Mutating a nanobody against a Lactobacillaceae glutamyl-tRNA synthetase

A tyrosine on one of the target's helices was the most distinctive residue of this site: in the starting model, the nanobody's CDR1, CDR2 and framework all converged on it. The target was glutamyl-tRNA synthetase from Lactobacillaceae, the enzyme that loads glutamate onto its tRNA, though the sequence may cover only one domain.

Target sequence: MPYKLKVKTDGKETIYERKEAPMLENLLDALKVQRQEIVMYSDPKKLPTDKDNERLLSLRAEFAANFWKNGLTKKDVLSGVTAIEGLTSIVNAINETLGSPLSEDDLEEKKDNEKPKK

Starting nanobody: EVQVVESGGGLVQPGGSLRLSCAASGFTSPEFSIPWGWYRQAPGNQHERVAIILEQPLAFYPDSVKGRFTISRDNAKNTGYLQMNSLKSEDTAVYYCAATTLLNVSKFYWGQGTQVTVSS

Backbone model:
Amino acid sequence: MPYKLKVKTDGKETIYERKEAPMLENLLDALKVQRQEIVMYSDPKKLPTDKDNERLLSLRAEFAANFWKNGLTKKDVLSGVTAIEGLTSIVNAINETLGSPLSEDDLEEKKDNEKPKK
Amino acid sequence: EVQVVESGGGLVQPGGSLRLSCAASGFTSPEFSIPWGWYRQAPGNQHERVAIILEQPLAFYPDSVKGRFTISRDNAKNTGYLQMNSLKSEDTAVYYCAATTLLNVSKFYWGQGTQVTVSS
């Protein structure tokens, strides 16, 4: 933190920067990426296809445009973000937005003494 | 070119444990070999996926190993792991590691396999 993304447009490199934590709108986009991954791997007898790759990349680009904002479009991400460094930056931001899943140990502790305020 | 090598197989009694390792090398970028998967094949059977771990540390297991097997990874070492507990004779198989890259999730890199034998 902060989050940075390098984007090349018309031969010029711009560094987009986000200093804020991910917001709930970013979580909605990150969940779309996660759902696509679940679909790709939930059936152990199927391997991902080139269409799955395209869909995943498209959803990651959509996340990036909405995450870094400042006039950044999905098209700008797809055309101007590098395949290794840039994509890694987007994936890291998605992972931080999603956080870590709850463990079984966490759930067991709550079972015994949980009194949630709802 | 990405290469993966399994290790940690062996002979173990029912109820025992083993930890398999999958070392990956040849990445253009050292950060990601995701997803990691483990498959097994017993003689006369088809390949069965027993674990896979995804980018957003999600893991999937078939009912046959759920609760007994745990997949994990160490990205700094480019190594995936499969912890196998409460082993049963039906777990006897050759275990294969499979890895993909962030750049092309539809291409898997496979190891040569490591034998796991569960016998009294």

Every structure and outcome here was computed, and none reflects a measured affinity. Numbering runs sequentially along each chain, without an antibody scheme.

That tyrosine was target Y41. Binder P35, I52 and L54 packed against it, and binder R49 hydrogen-bonded to its backbone. CDR3 covered a hydrophobic patch formed by target A83, I84, L87 and V91, and also reached the more polar surface around target T49, D50 and N53. Each mutant was made from and compared with the reference, meaning the best design up to that point.

The first mutant combined E55H in CDR2 with L103F and F108P in CDR3, and it was predicted to strengthen binding. Binder F103 kept the leucine's packing against target A83 and I84 and added a backbone hydrogen bond to target N53. Binder H55 gave up the glutamate's hydrogen bond to target N95, while P108 lost most of the phenylalanine's contact with target L47 and P48. The nanobody shifted, bringing its framework Y39 onto target L47 and its R49 into further contact with target Y41 and D43. No single mutation could be credited, and all three were carried forward.

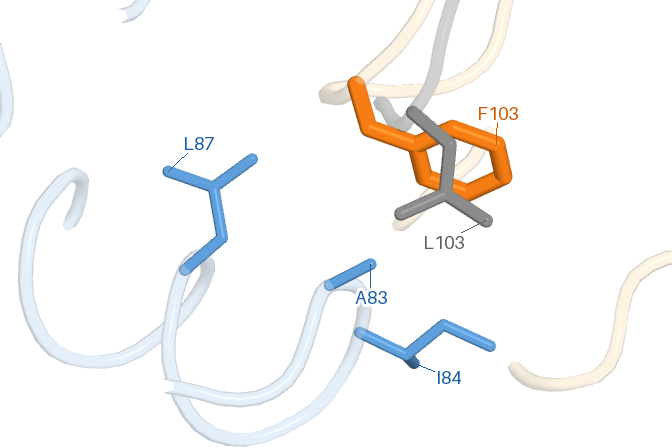
L103F beside target A83, I84 and L87, with the old side chain gray, the new one orange and the target residues blue. The close-ups each come from a single predicted structure, whose polar contacts are dashed; the discussion ignores those that don't recur across predictions.

P57G with L58I, both in CDR2, left predicted binding about the same. Binder P57 had rested on target L107, whereas glycine only grazed target P101 and L102. Isoleucine met target Q34 just as leucine had. The pose moved and shed contacts with target I84 and D43, apparently at little cost. The reference stayed as it was.

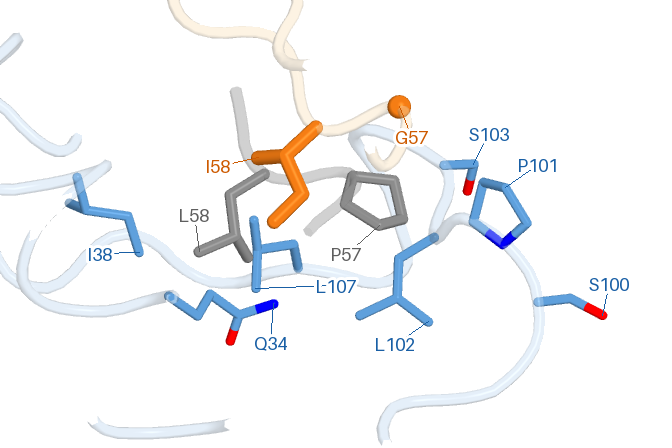
P57G and L58I with target Q34, I38, P101, L102 and L107.

H55Y in CDR2 also made no appreciable difference to the modelled interface. Where histidine had made only glancing contacts, tyrosine packed against target V91 and N95 and hydrogen-bonded to target N92. However, binder L102 lost its contact with target V91 as the pose shifted, so the larger ring may have traded one interaction for another. Histidine was retained.

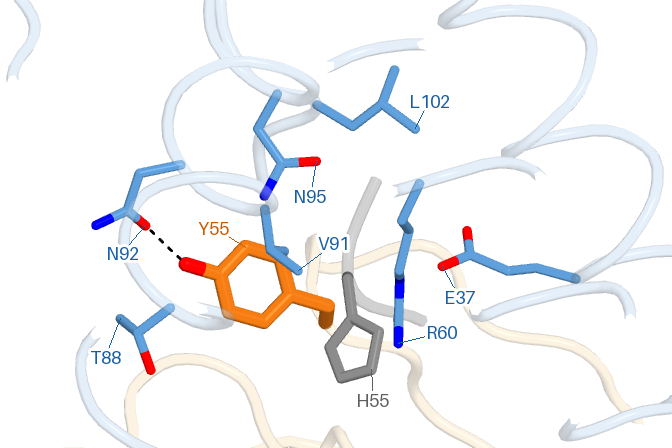
H55Y among target E37, R60, V91, N92 and N95.

With F60I in CDR2 and S106A in CDR3, the modelled interface improved. Isoleucine lay against target I38, as phenylalanine had. Alanine kept the contact with target T49 and replaced the serine's hydrogen bond to target D50 with simple packing. The smaller side chains may have let the nanobody settle into a better pose, but their effects were not separated. Both entered the reference.

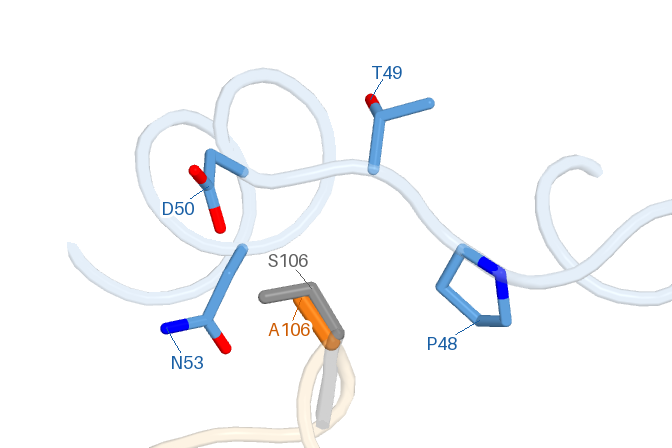
S106A next to target P48, T49, D50 and N53.

N104T in CDR3 was predicted to weaken binding. The asparagine only brushed target N53, and threonine made no consistent contact, so the visible losses fell mainly on the neighbours. In the shifted pose, binder F103 and V105 both lost their backbone hydrogen bonds to target N53, and V105 left target M40. Threonine branches close to the backbone and may have disfavored the loop shape those bonds required. The mutation was dropped.

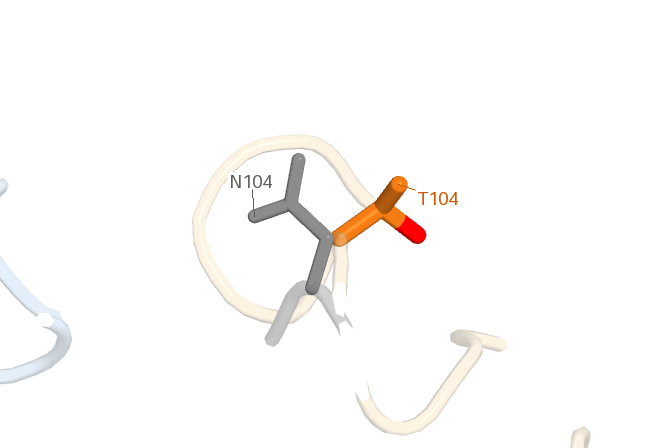
N104T, with the old binder laid onto the new pose and no target residue near enough to be drawn.

The CDR2 pair L54Y and Q56Y made the modelled interface deteriorate sharply. Binder Y54 still packed against target E37 and Y41, while Y56 exchanged the glutamine's contact with target N95 for a hydrogen bond to E37. The pose moved, binder H55 lost the hydrogen bond to target E37 that it had by then acquired, and binder L102 came off target T88. Two bulky rings plausibly crowded this region, although either could have been mainly responsible. Neither was kept.

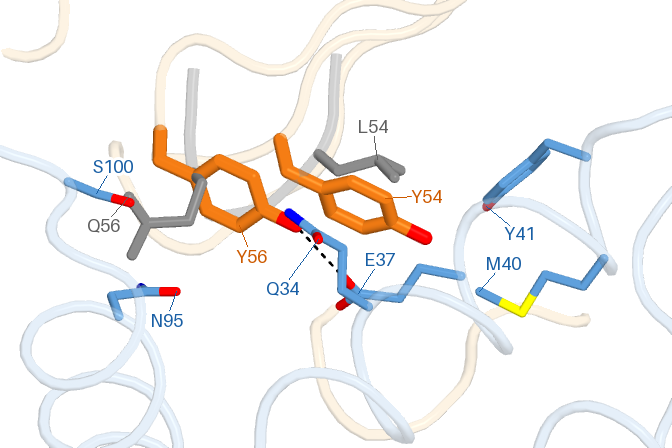
L54Y and Q56Y near target Q34, E37, Y41 and N95, with the old binder laid onto the new pose.

F103Y in CDR3 was predicted to strengthen binding. Both rings packed against target A83 and I84, and both residues made the backbone hydrogen bond to target N53, so the contacts did not explain the gain. A hydroxyl can make a partly exposed ring more compatible with water, but that was only a possibility here. Y103 became part of the reference.

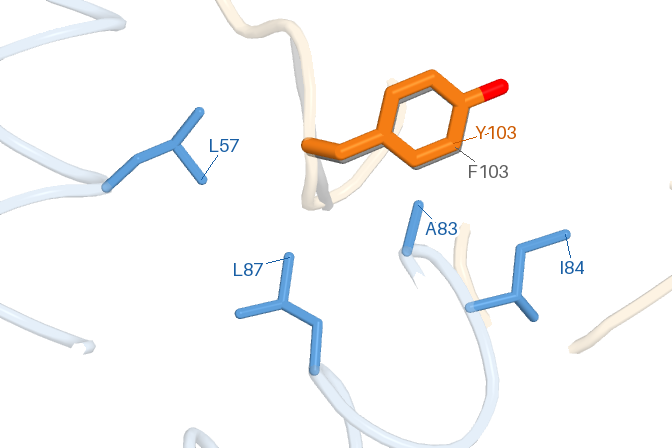
F103Y with target L57, A83, I84 and L87.

The modelled interface deteriorated with V105P in CDR3. Valine had nestled among target M40, P48, N53 and L56 while its backbone hydrogen-bonded to N53. Proline lost that bond and the L56 contact. Because proline has no backbone NH to donate, the missing bond was a likely cause. New packing of binder P108 against target L47 did not compensate, and valine stayed.

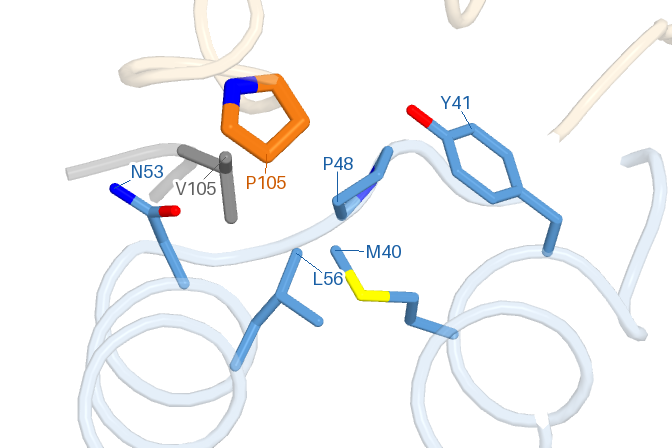
V105P among target M40, Y41, P48, N53 and L56.

Combining P57G, Y103F and V105P was likewise predicted to weaken binding. Binder P105 again lacked the hydrogen bond to target N53 and the contact with target L56. Binder F103 held target I84 but no longer A83, and G57 merely skimmed target L102 where proline had made no steady contact. The result agreed with the earlier single mutations at 103 and 105, and the reference was unchanged.

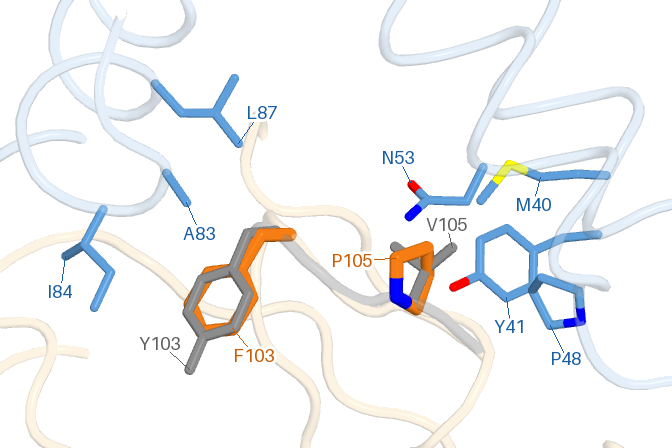
V105P and Y103F near target M40, P48, N53, A83 and I84, with the old binder laid onto the new pose.

On its own, P57G was essentially neutral for predicted binding. The proline had no lasting contact in this reference, and glycine only brushed target P101. This suggested that the CDR3 mutations had caused the preceding loss. Proline remained.

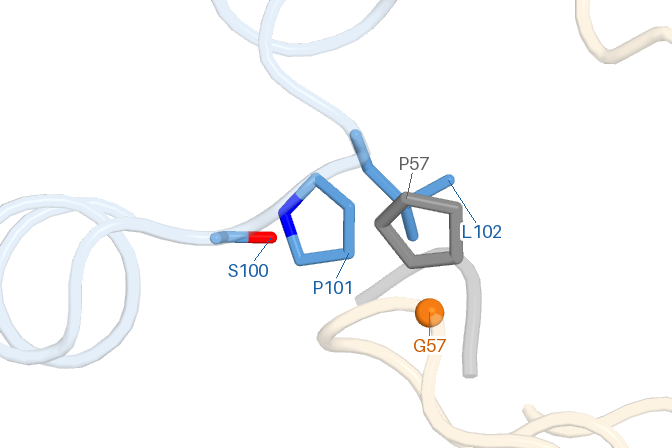
P57G beside target S100, P101 and L102.

Shortening the neighbouring side chain with Q56N left the modelled interface about level. Glutamine had loosely approached target Q34, N95 and L98, whereas binder N56 formed a backbone hydrogen bond with target S100. Elsewhere, binder Q46 lost its bond to the target K45 backbone and binder L102 left target T88, which perhaps cancelled any benefit. The mutation was not adopted.

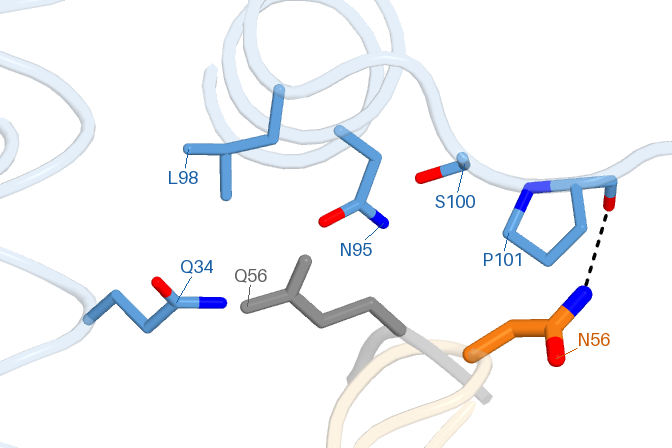
Q56N with target Q34, N95, L98 and S100.

S29V in CDR1 together with Y103F in CDR3 was predicted to weaken binding. Valine packed against target I84, which serine had hardly reached, and phenylalanine preserved the tyrosine's contacts, though binder Q46 lost its bond to target K45. Removing the hydroxyl was the more likely cause, given the earlier direct comparison at 103, but S29V was not isolated. Both were discarded.

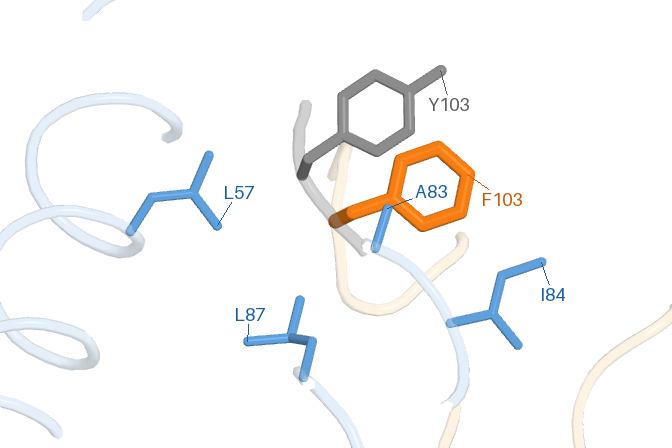
Y103F beside target L57, A83, I84 and L87.

When S33K in CDR1 was joined by L102A and K107R in CDR3, the modelled interface deteriorated. Two previously unengaged binder positions found partners: K33 hydrogen-bonded to target N92, and R107 formed a salt bridge with target D50. Alanine at 102 kept the backbone hydrogen bond to target R60 and the packing against L87, but lost target T88 and V91. Polar contacts at a surface compete with water, and these may have been worth less than the lost packing. The reference stood.

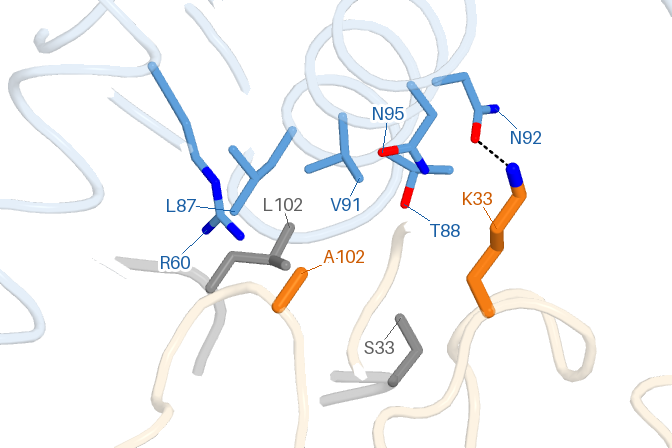
L102A and S33K with target R60, L87, T88, V91 and N92.

L102A alone was enough to weaken predicted binding. The backbone bond to target R60 survived, but the leucine's packing against target L87, T88 and V91 disappeared. A methyl group was probably too short to cover this largely nonpolar helix face, so leucine was retained.

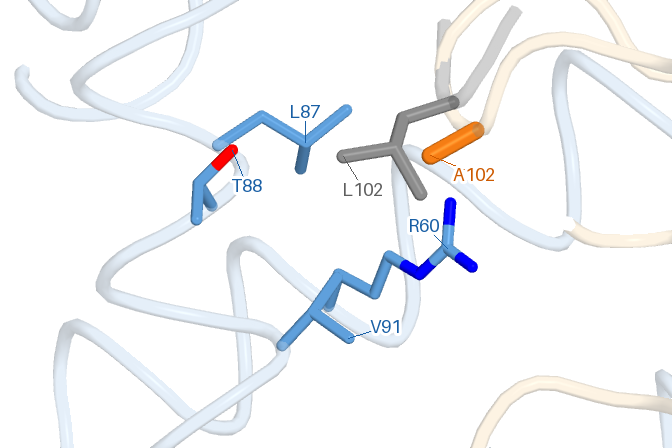
L102A facing target R60, L87, T88 and V91.

A mutant carrying P57N in CDR2 and V105F in CDR3 was predicted to weaken binding. Neither residue at binder position 57 engaged the target steadily. Phenylalanine kept the backbone bond to target N53 and reached target Y41, but stopped packing against N53, and binder Y103 came away from target A83. Despite contacts gained elsewhere, the ring may have been too large for the space that valine filled. P57N could not be excluded as a contributor, and neither was kept.

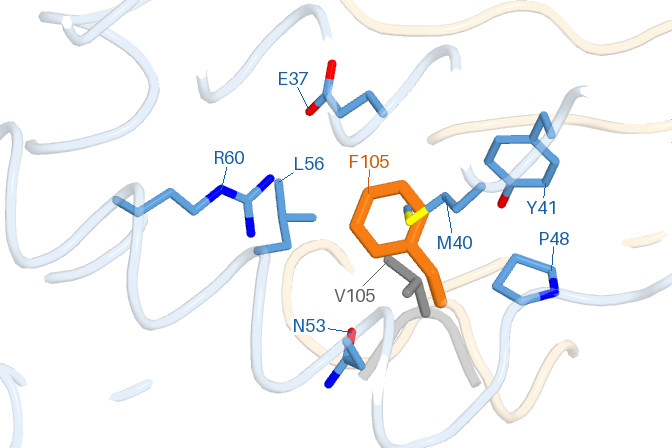
V105F among target M40, Y41, P48, N53 and L56.

S33K, Y103F and V105P together also made the modelled interface deteriorate. This time binder K33 only grazed target N92 and E104. Binder F103 lost target A83, and P105 once more lacked the bond to target N53 and the packing against L56. The pattern matched the other mutants with proline at 105, and the set was rejected.

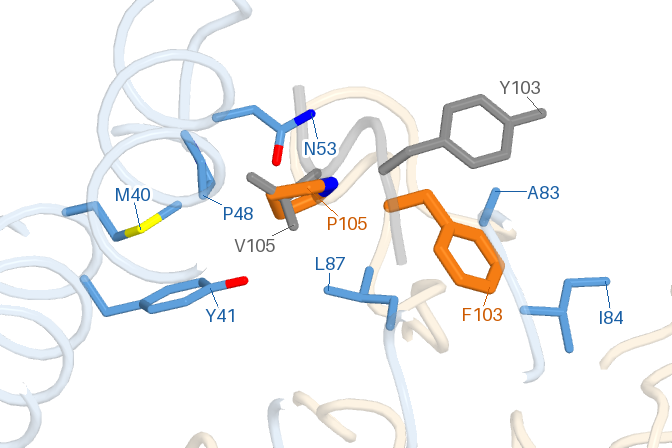
V105P and Y103F with target M40, P48, N53, A83 and I84.

Predicted binding hardly changed with S29G in CDR1. Serine had lightly touched target I84, and glycine lightly touched target T88, consistent with a position at the rim of the interface. Serine stayed in the reference.

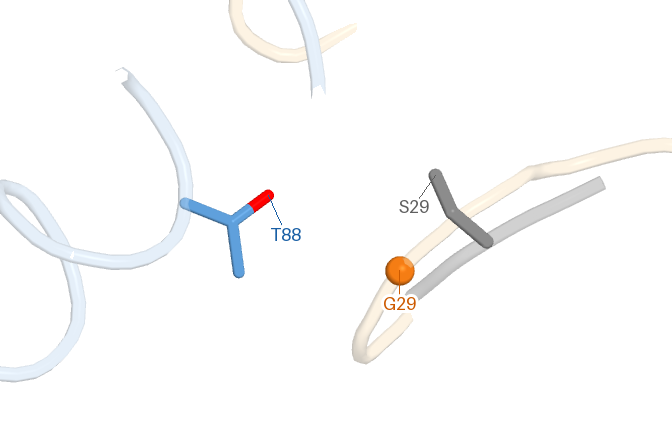
S29G near target T88, with the old binder laid onto the new pose.

A106I in CDR3 was predicted to weaken binding. Isoleucine touched more of the target, adding P48 and D50 to the alanine's contact with T49. But the pose shifted, and binder V105 lost its backbone hydrogen bond to target N53. The added bulk seemed to displace the loop from a more valuable interaction, so alanine was kept.

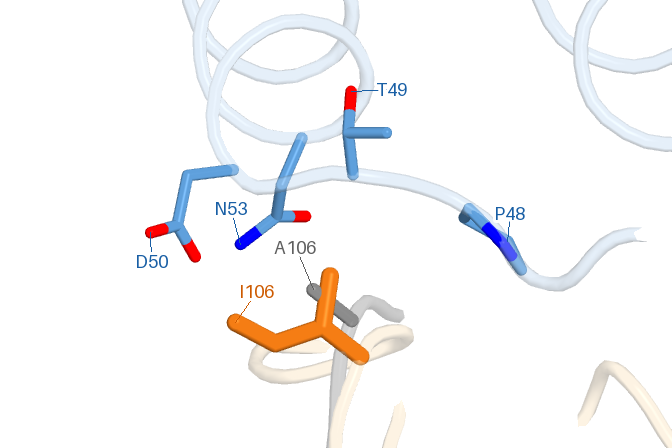
A106I against target P48, T49, D50 and N53.

With L58H in CDR2 plus L102N and N104D in CDR3, the modelled interface deteriorated. Histidine preserved the leucine's contact with target I38, although binder I60 lost its own. Asparagine at 102 retained target R60 and L87 but gave up T88 and V91, much as alanine had. Aspartate at 104, replacing a residue that barely met target N53, placed a negative charge near target D50. Lost packing and charge repulsion were both plausible causes, and none of the three was adopted.

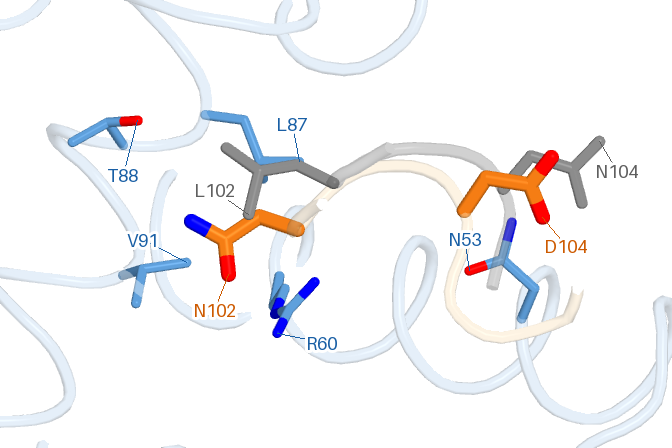
L102N and N104D with target N53, R60, L87, T88 and V91.

The best design overall was therefore the reference established by F103Y. It differed from the start by E55H, F60I, L103Y, S106A and F108P, was predicted to bind far more strongly, and had a confidently modelled interface.

Final nanobody: EVQVVESGGGLVQPGGSLRLSCAASGFTSPEFSIPWGWYRQAPGNQHERVAIILHQPLAIYPDSVKGRFTISRDNAKNTGYLQMNSLKSEDTAVYYCAATTLYNVAKPYWGQGTQVTVSS

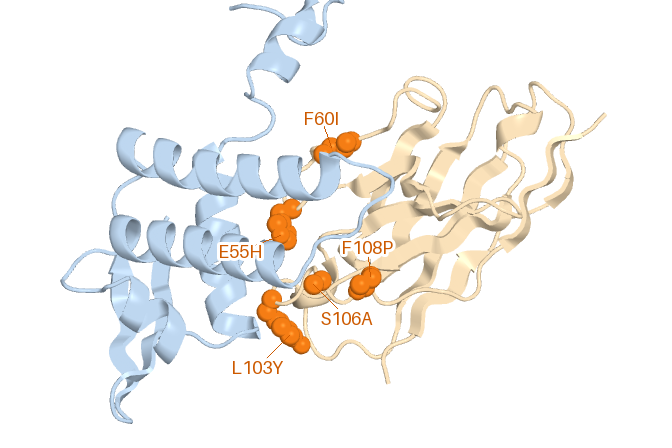
The whole final complex, with the target pale blue, the binder pale orange and the side chains that differ from the start as orange spheres.

Taken together, the predictions favored a CDR3 that combined nonpolar packing with backbone hydrogen bonds to target N53 and R60. On the binder, that meant leucine at 102 to cover target L87, T88 and V91, tyrosine at 103 over target A83 and I84, and a compact valine at 105 among target M40, P48 and L56. Asparagine at 104 and a small residue at 106 appeared to keep that backbone in place.

Around target Y41, the favored design retained binder P35, I52 and L54, with framework R49 bonding to the nearby target backbone. Binder H55 hydrogen-bonded to target E37 and R60, binder L58 and I60 covered target I38, and binder Y39 and W110 rested on target L47. Binder positions 29, 56 and 57 tolerated smaller residues without benefit. The predictions disfavored paired tyrosines at 54 and 56, a short or polar side chain at 102, threonine and possibly a negative charge at 104, proline and probably a large ring at 105, and bulk at 106. New contacts elsewhere did not rescue any mutant that had lost a CDR3 backbone bond to target N53.